# Nanobody design against a Vagococcus DUF2922 domain-containing protein

Target sequence: MKKLRMVFLNADGKKVTFNQTNCHQELTGEVVKGFMDGVAALKLISKDGILQYELPQSADYVETIVTELF

Starting nanobody binder, numbered sequentially like the target: QVQLVQSGGGLVQAGGSLRLSCAASVRLELIFLMGWYRQAPGKQRELVADILSDGDTNYADSGKGRFTISRDNAKNTVYLQMNRLKPEDTAVYYCHAVYLDRGFNEAWGQGTQVTVSS

All structures and outcomes here are computed predictions, not experimental findings.

1. Problem: The binder's CDR3 loop takes two mutations, leucine 100 to serine and aspartate 101 to proline. Leu100 rests on target Leu27 and Phe35, and Asp101 hydrogen-bonds to target His24. Is this design expected to keep, gain or lose binding against the reference, the best so far? Solution: It likely loses a great deal, and no reliable pose emerges. Serine offers little hydrophobic surface and proline constrains the loop, so either could be responsible.

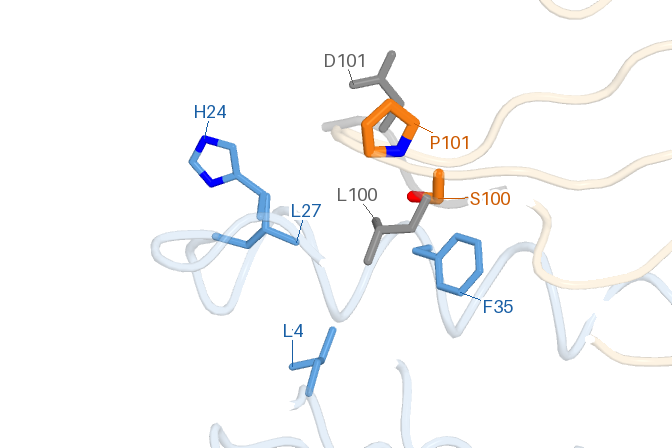
Leucine 100 to serine and aspartate 101 to proline near target Leu4, His24, Leu27 and Phe35, with old side chains gray, new ones orange and target residues blue. Only one of the repeated predictions is pictured each time, with dashes for its possible hydrogen bonds; some don't hold up in repeat predictions, and the text doesn't count them.

2. Problem: Binder Arg102, in CDR3, only grazes target His24, Leu27 and Val31. Is arginine 102 to glycine a predicted improvement? Solution: No, it is roughly equal. Glycine brushes target Val31, and binder Asp101 loses its hydrogen bond, suggesting that neither that bond nor the arginine contributes much.

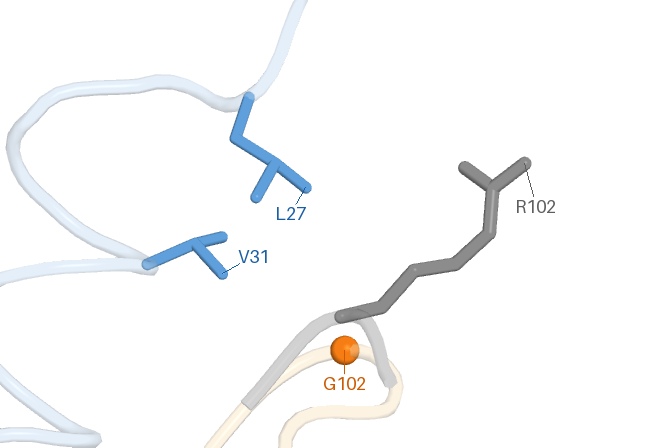
Arginine 102 to glycine, with target Leu27 and Val31.

3. Problem: Binder Val98, in CDR3, sits against target Phe35. Does valine 98 to tryptophan tighten modelled binding? Solution: No, it weakens it. Tryptophan adds target Gly38 and Leu42, but binder Phe104 loses target Gly38 and Val39, and binder Asp54 leaves target Phe18. The large ring probably crowds its neighbour.

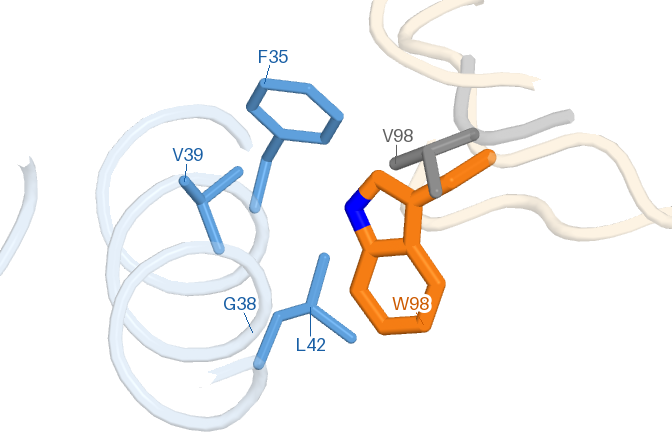
Valine 98 to tryptophan, with target Phe35, Gly38, Val39 and Leu42.

4. Problem: This design combines phenylalanine 32 to leucine in CDR1 with leucine 52 to tyrosine and serine 53 to aspartate in CDR2. On the target, Phe32 contacts Phe18, Phe35 and Val39, Leu52 contacts Phe18 and Tyr53, and Ser53 skims Phe18 and Gln20. Is predicted affinity enhanced? Solution: No, it is sharply diminished, with no trustworthy pose. Reshaping the packing around target Phe18 while adding a charge may be too disruptive, though no single mutation can be blamed.

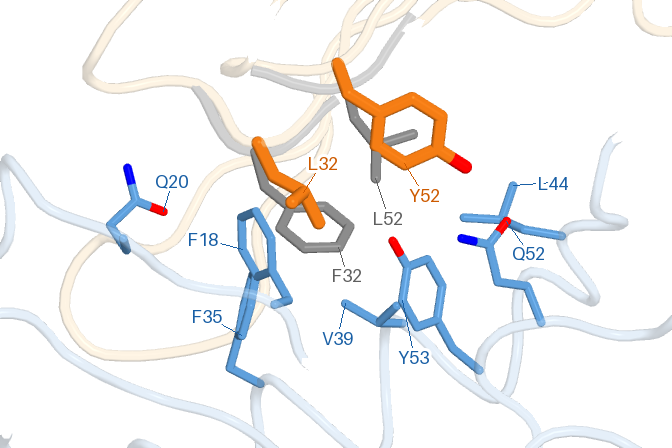
Phenylalanine 32 to leucine and leucine 52 to tyrosine, with target residues including Phe18, Phe35, Val39 and Tyr53.

5. Problem: In CDR1, binder Arg27 grazes target Asn22 and Leu30 leans on it. Do arginine 27 to leucine and leucine 30 to valine undermine predicted binding? Solution: No, the design keeps pace. Position 27 makes no lasting contact, while valine still reaches target Asn22, which apparently needs no larger aliphatic partner.

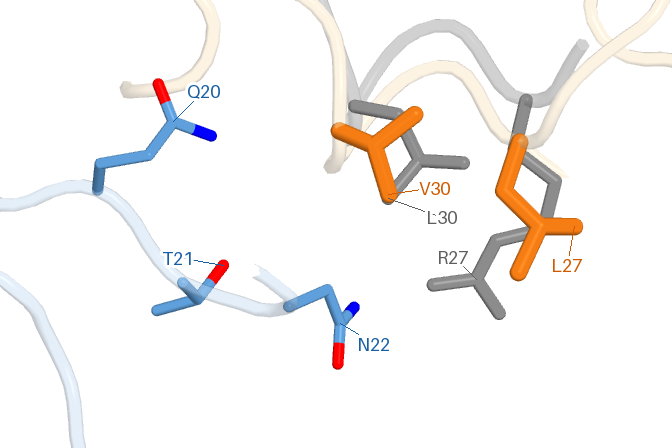
Leucine 30 to valine and arginine 27 to leucine, with target Gln20, Thr21 and Asn22.

6. Problem: The mutations are arginine 27 to serine, asparagine 58 to leucine (CDR2) and phenylalanine 104 to tryptophan (CDR3). Arg27 brushes target Asn22, Asn58 skims target Ile45 to Lys47, and Phe104 covers target Phe35, Gly38, Val39 and Leu42. Should we expect binding to hold, rise or fall? Solution: It likely holds. Tryptophan covers the same helical patch, which seems to have room for it. Ser27 makes no stable contact, Leu58 meets target Leu44, and binder Asp56 loses its salt bridge to target Lys47.

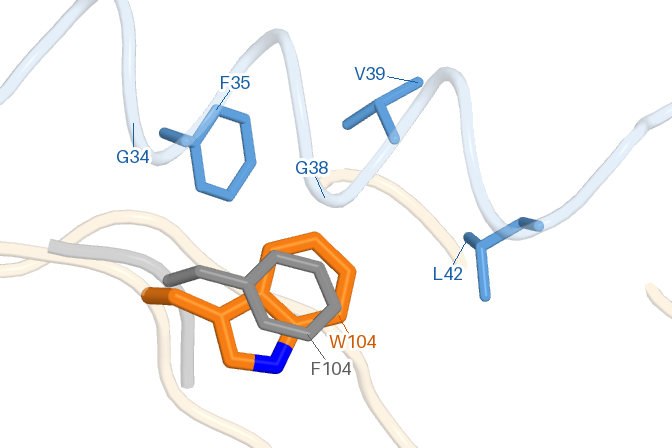
Phenylalanine 104 to tryptophan, with target Gly34, Phe35, Gly38, Val39 and Leu42.

7. Problem: Binder Leu100 and Phe104 flank target Phe35, also touching target Leu27 and the Gly38, Val39 and Leu42 patch, respectively. Are leucine 100 to serine and phenylalanine 104 to tyrosine a predicted improvement? Solution: No, a step backward. Ser100 keeps only target Phe35, and Tyr104 lets go of target Val39 and Leu42. Hydroxyl groups probably suit this greasy surface poorly, though their effects cannot be separated.

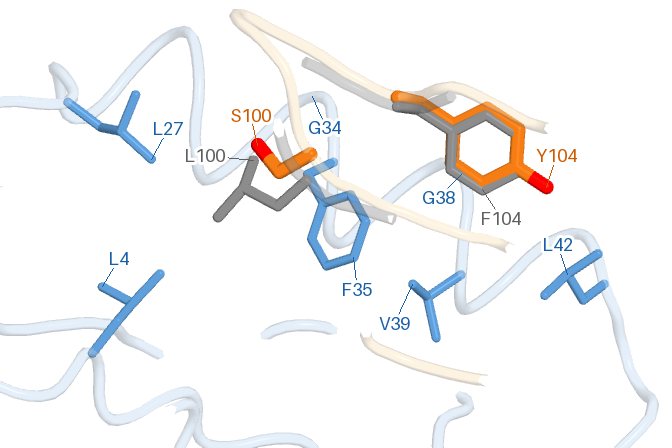
Phenylalanine 104 to tyrosine and leucine 100 to serine, with target residues including Leu27, Phe35, Val39 and Leu42.

8. Problem: Binder Leu33, in CDR1, contacts target Ile45, while Arg102 skims target His24, Leu27 and Val31. Do leucine 33 to methionine and arginine 102 to leucine tighten computed binding? Solution: No, it is essentially unchanged. Met33 settles on target Leu44, plausibly an even hydrophobic trade, and Leu102 stays peripheral.

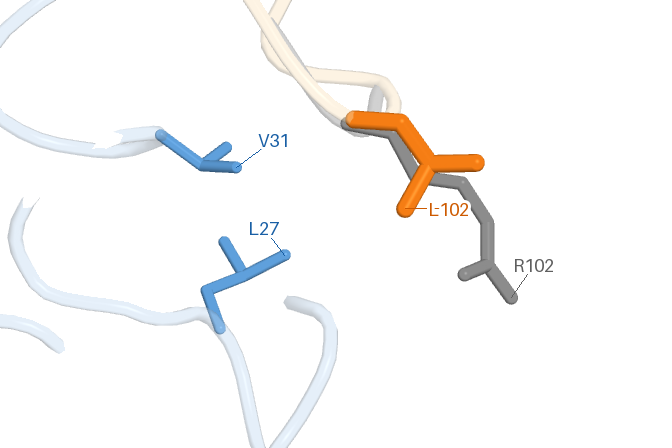
Arginine 102 to leucine, with target Leu27 and Val31.

9. Problem: Binder Leu100 lies against target Leu27 and Phe35. Does leucine 100 to isoleucine enhance predicted affinity? Solution: Yes, and this design becomes the reference. Isoleucine touches the same residues, so the contacts do not explain the gain. Its branching near the backbone may improve the fit or steady the loop.

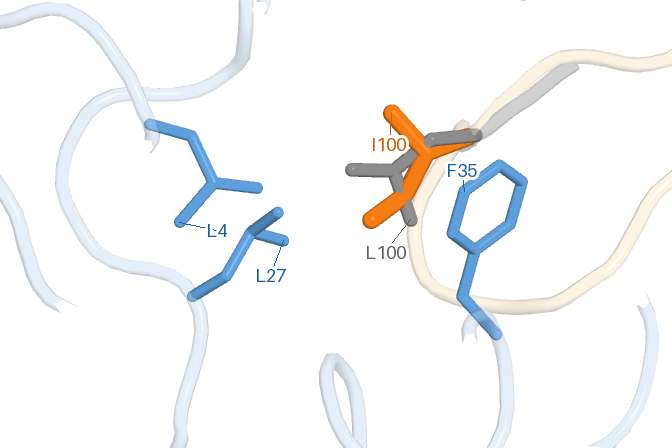
Leucine 100 to isoleucine, with target Leu4, Leu27 and Phe35.

10. Problem: Binder Asp56, in CDR2, forms a salt bridge with target Lys47, and Ile100 contacts target Leu27 and Phe35. Do aspartate 56 to tryptophan and isoleucine 100 to methionine undermine modelled binding? Solution: Yes, they do. Trp56 replaces the charge pair with packing. Met100 extends to target Leu4 and Met6, while binder Phe32 loses that Met6 contact. Either mutation could be costly, and wider contact does not guarantee a better fit.

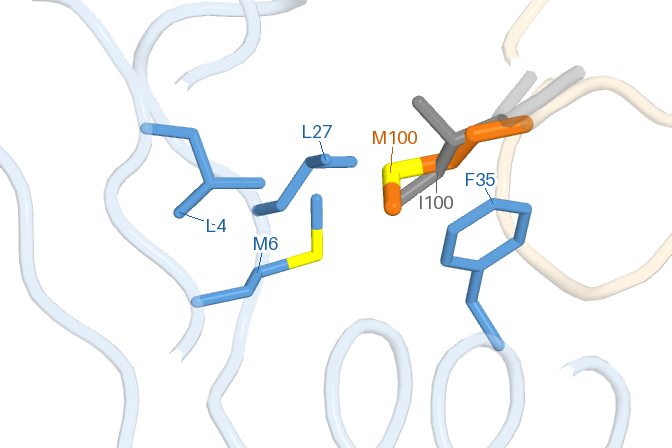
Isoleucine 100 to methionine, with target Leu4, Met6, Leu27 and Phe35.

11. Problem: This design carries glutamate 29 to aspartate (CDR1), aspartate 50 to glutamine (CDR2) and aspartate 101 to glutamate. Glu29 has a backbone hydrogen bond with target Gln20, Asp50 grazes target Leu44 and Ile45, and Asp101 bonds to target His24. Is binding expected to hold, rise or fall? Solution: It likely holds. Asp29 adds packing and a hydrogen bond at target Asn22, Glu101 loses its bond, and Gln50 still only grazes. Gains and losses may cancel.

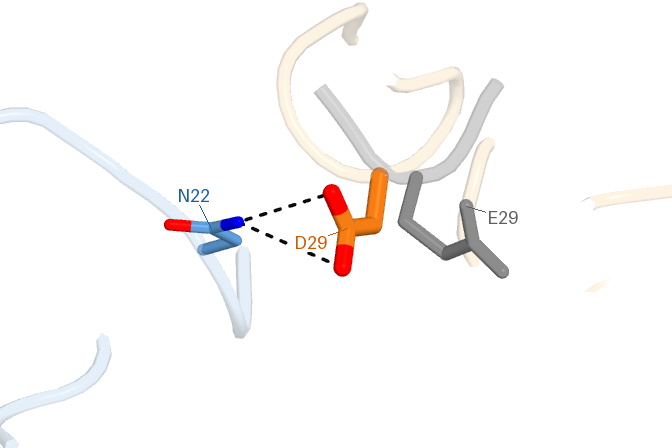
Glutamate 29 to aspartate, with target Asn22.

12. Problem: Binder Phe104 spans target Phe35, Gly38, Val39 and Leu42. Is phenylalanine 104 to methionine a predicted improvement? Solution: No, it is roughly equal. Methionine keeps all but target Val39, suggesting that a long nonpolar chain can stand in for the ring.

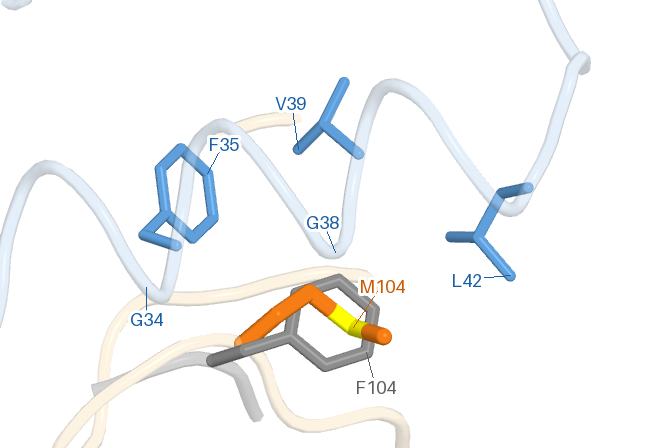
Phenylalanine 104 to methionine, with target Gly34, Phe35, Gly38, Val39 and Leu42.

13. Problem: Binder Asp50 lightly brushes target Leu44 and Ile45. Does aspartate 50 to glutamine alone tighten computed binding? Solution: No, it weakens it. Glutamine's own contacts are unchanged, but binder Leu47 and Asn58 both lose target Ile45. The longer side chain may disturb its neighbours' seating on this loop.

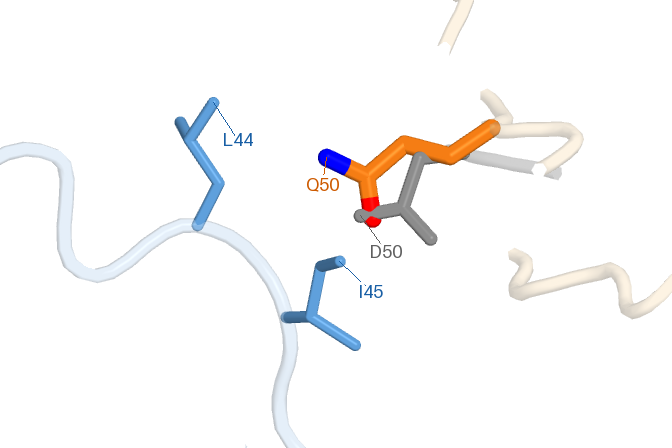
Aspartate 50 to glutamine, with target Leu44 and Ile45.

14. Problem: Binder Glu29 and Asp101 hydrogen-bond to target Gln20 and His24, respectively. With Asp50 retained, do glutamate 29 to aspartate and aspartate 101 to glutamate enhance predicted affinity? Solution: Yes, and both enter the reference. Asp29 keeps the backbone bond and again packs and hydrogen-bonds with target Asn22, while Glu101 makes only glancing contacts. The shorter acid at 29 is the plausible contributor, though it is not tested alone. Gln50 apparently masked this benefit in design 11.

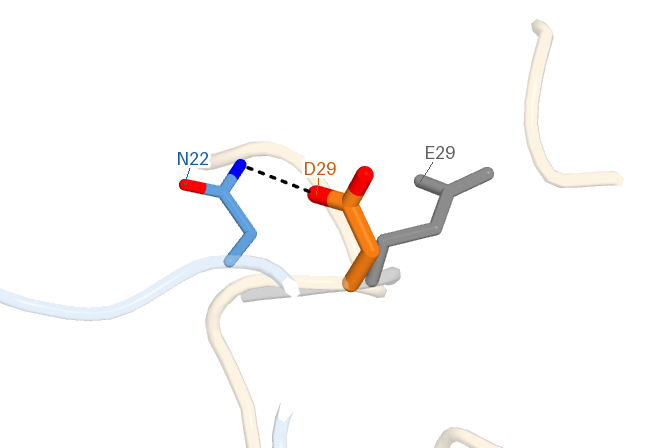
Glutamate 29 to aspartate, with target Asn22.

15. Problem: The mutations are isoleucine 31 to leucine (CDR1), glycine 103 to leucine and phenylalanine 104 to isoleucine. Ile31 skims target Gln20, Gly103 skims target Val31 and Phe35, and Phe104 covers target Phe35, Gly38, Val39 and Leu42. Do they undermine predicted binding? Solution: Yes, severely. Leu31 gains a backbone bond to target Gln20, but Leu103 makes no lasting contact and Ile104 loses target Val39 and Leu42. Shorter reach at 104 or lost glycine flexibility could each contribute.

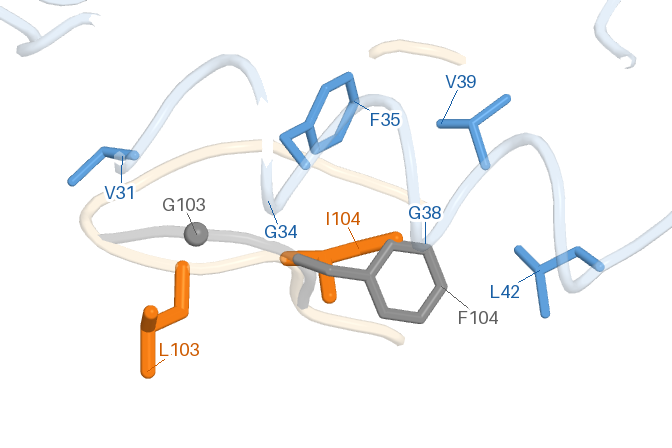
Phenylalanine 104 to isoleucine and glycine 103 to leucine, with target residues including Val31, Phe35, Val39 and Leu42.

16. Problem: In the current reference, binder Leu33 rests on target Leu44. Is leucine 33 to isoleucine expected to keep, gain or lose binding? Solution: It likely loses binding. Isoleucine holds no stable contact with the target. Since methionine is tolerated in design 8, branching near the backbone seems to be the difficulty here.

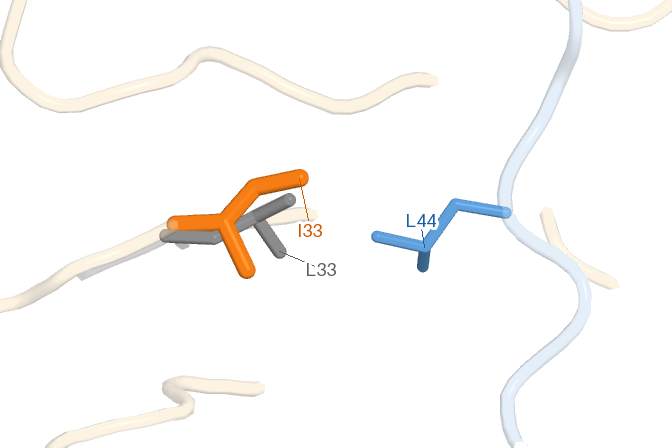
Leucine 33 to isoleucine, with target Leu44.

17. Problem: Binder Leu30 touches target Asn22, while Asn58 contacts target Ile45 and hydrogen-bonds to target Lys47. Are leucine 30 to asparagine and asparagine 58 to aspartate a predicted improvement? Solution: No, a step backward. Asn30 adds a hydrogen bond to target Asn22, and Asp58 trades its Lys47 bond for one to the target's Ser46 backbone. The new bonds may not repay the cost of stripping water from these polar groups.

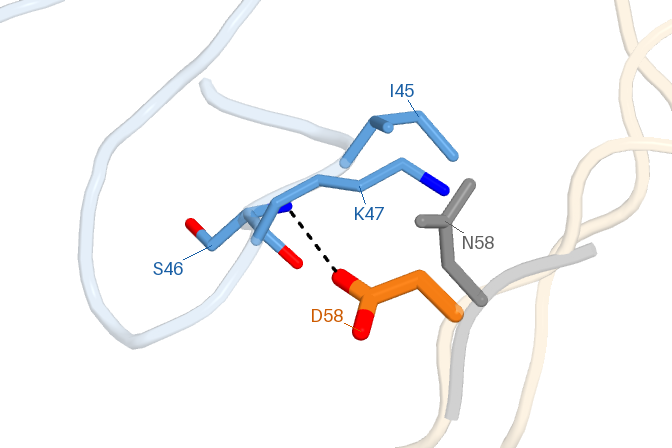
Asparagine 58 to aspartate, with target Ile45, Ser46 and Lys47.

18. Problem: This design combines leucine 30 to tyrosine with aspartate 54 to arginine and tyrosine 59 to threonine, both in CDR2. Leu30 contacts target Asn22, Asp54 contacts target Phe18, and Tyr59 grazes target Ile45. Is modelled binding tighter? Solution: Yes, and all three enter the reference. Tyr30 keeps target Asn22 and adds a backbone bond with Gln20 and a hydrogen bond to His24. Arg54 keeps target Phe18 and bonds to Tyr53 and the Thr17 backbone. Thr59 makes no lasting contact. Long side chains that both pack and hydrogen-bond may outweigh the lost links from binder Leu47 and Asp56 to the target's Leu44 to Lys47 loop.

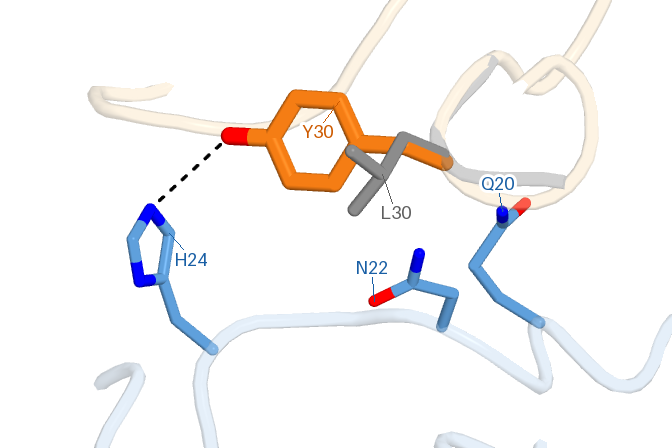
Leucine 30 to tyrosine, with target Gln20, Asn22 and His24.

19. Problem: Binder Thr59 has no stable contact with the target. Does reverting threonine 59 to tyrosine enhance predicted affinity? Solution: No, it is comparable, so Thr59 stays. Tyrosine makes no lasting contact either, suggesting that the previous gain comes from Tyr30, Arg54 or both.

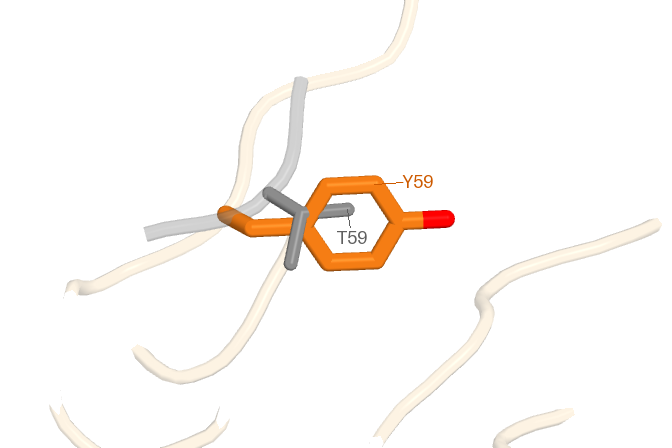
Threonine 59 to tyrosine, with no target residue close enough to draw.

Design 18 is the best overall, predicted to be far better than the start and confidently posed. It carries Asp29, Tyr30, Arg54, Thr59, Ile100 and Glu101.

Final binder sequence: QVQLVQSGGGLVQAGGSLRLSCAASVRLDYIFLMGWYRQAPGKQRELVADILSRGDTNTADSGKGRFTISRDNAKNTVYLQMNRLKPEDTAVYYCHAVYIERGFNEAWGQGTQVTVSS

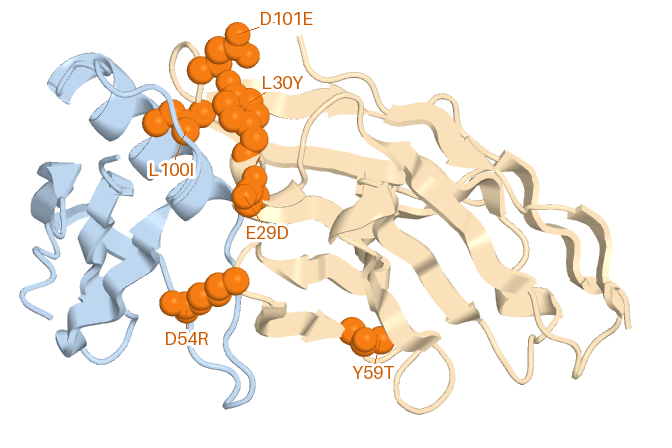
The final complex, with the target pale blue, the binder pale orange and side chains that differ from the start as orange spheres.

The predictions favor a hydrophobic core around target Phe35, formed by binder Phe32, Val98, Ile100 and Phe104. Position 100 prefers isoleucine to leucine, while 104 accepts large nonpolar side chains that reach target Leu42. Binder Leu52 covers target Phe18 and Tyr53, and Leu33 meets target Leu44.

At the rim, they favor residues that both pack and hydrogen-bond: binder Asp29 and Tyr30 along target Gln20 to His24, and Arg54 near target Thr17, Phe18 and Tyr53. Binder positions 27, 59 and 102 appear permissive.

They disfavor tryptophan at binder position 98, glutamine at 50 and isoleucine at 33. Serine at 100 and tyrosine or isoleucine at 104 also look risky, though these appear only alongside other mutations.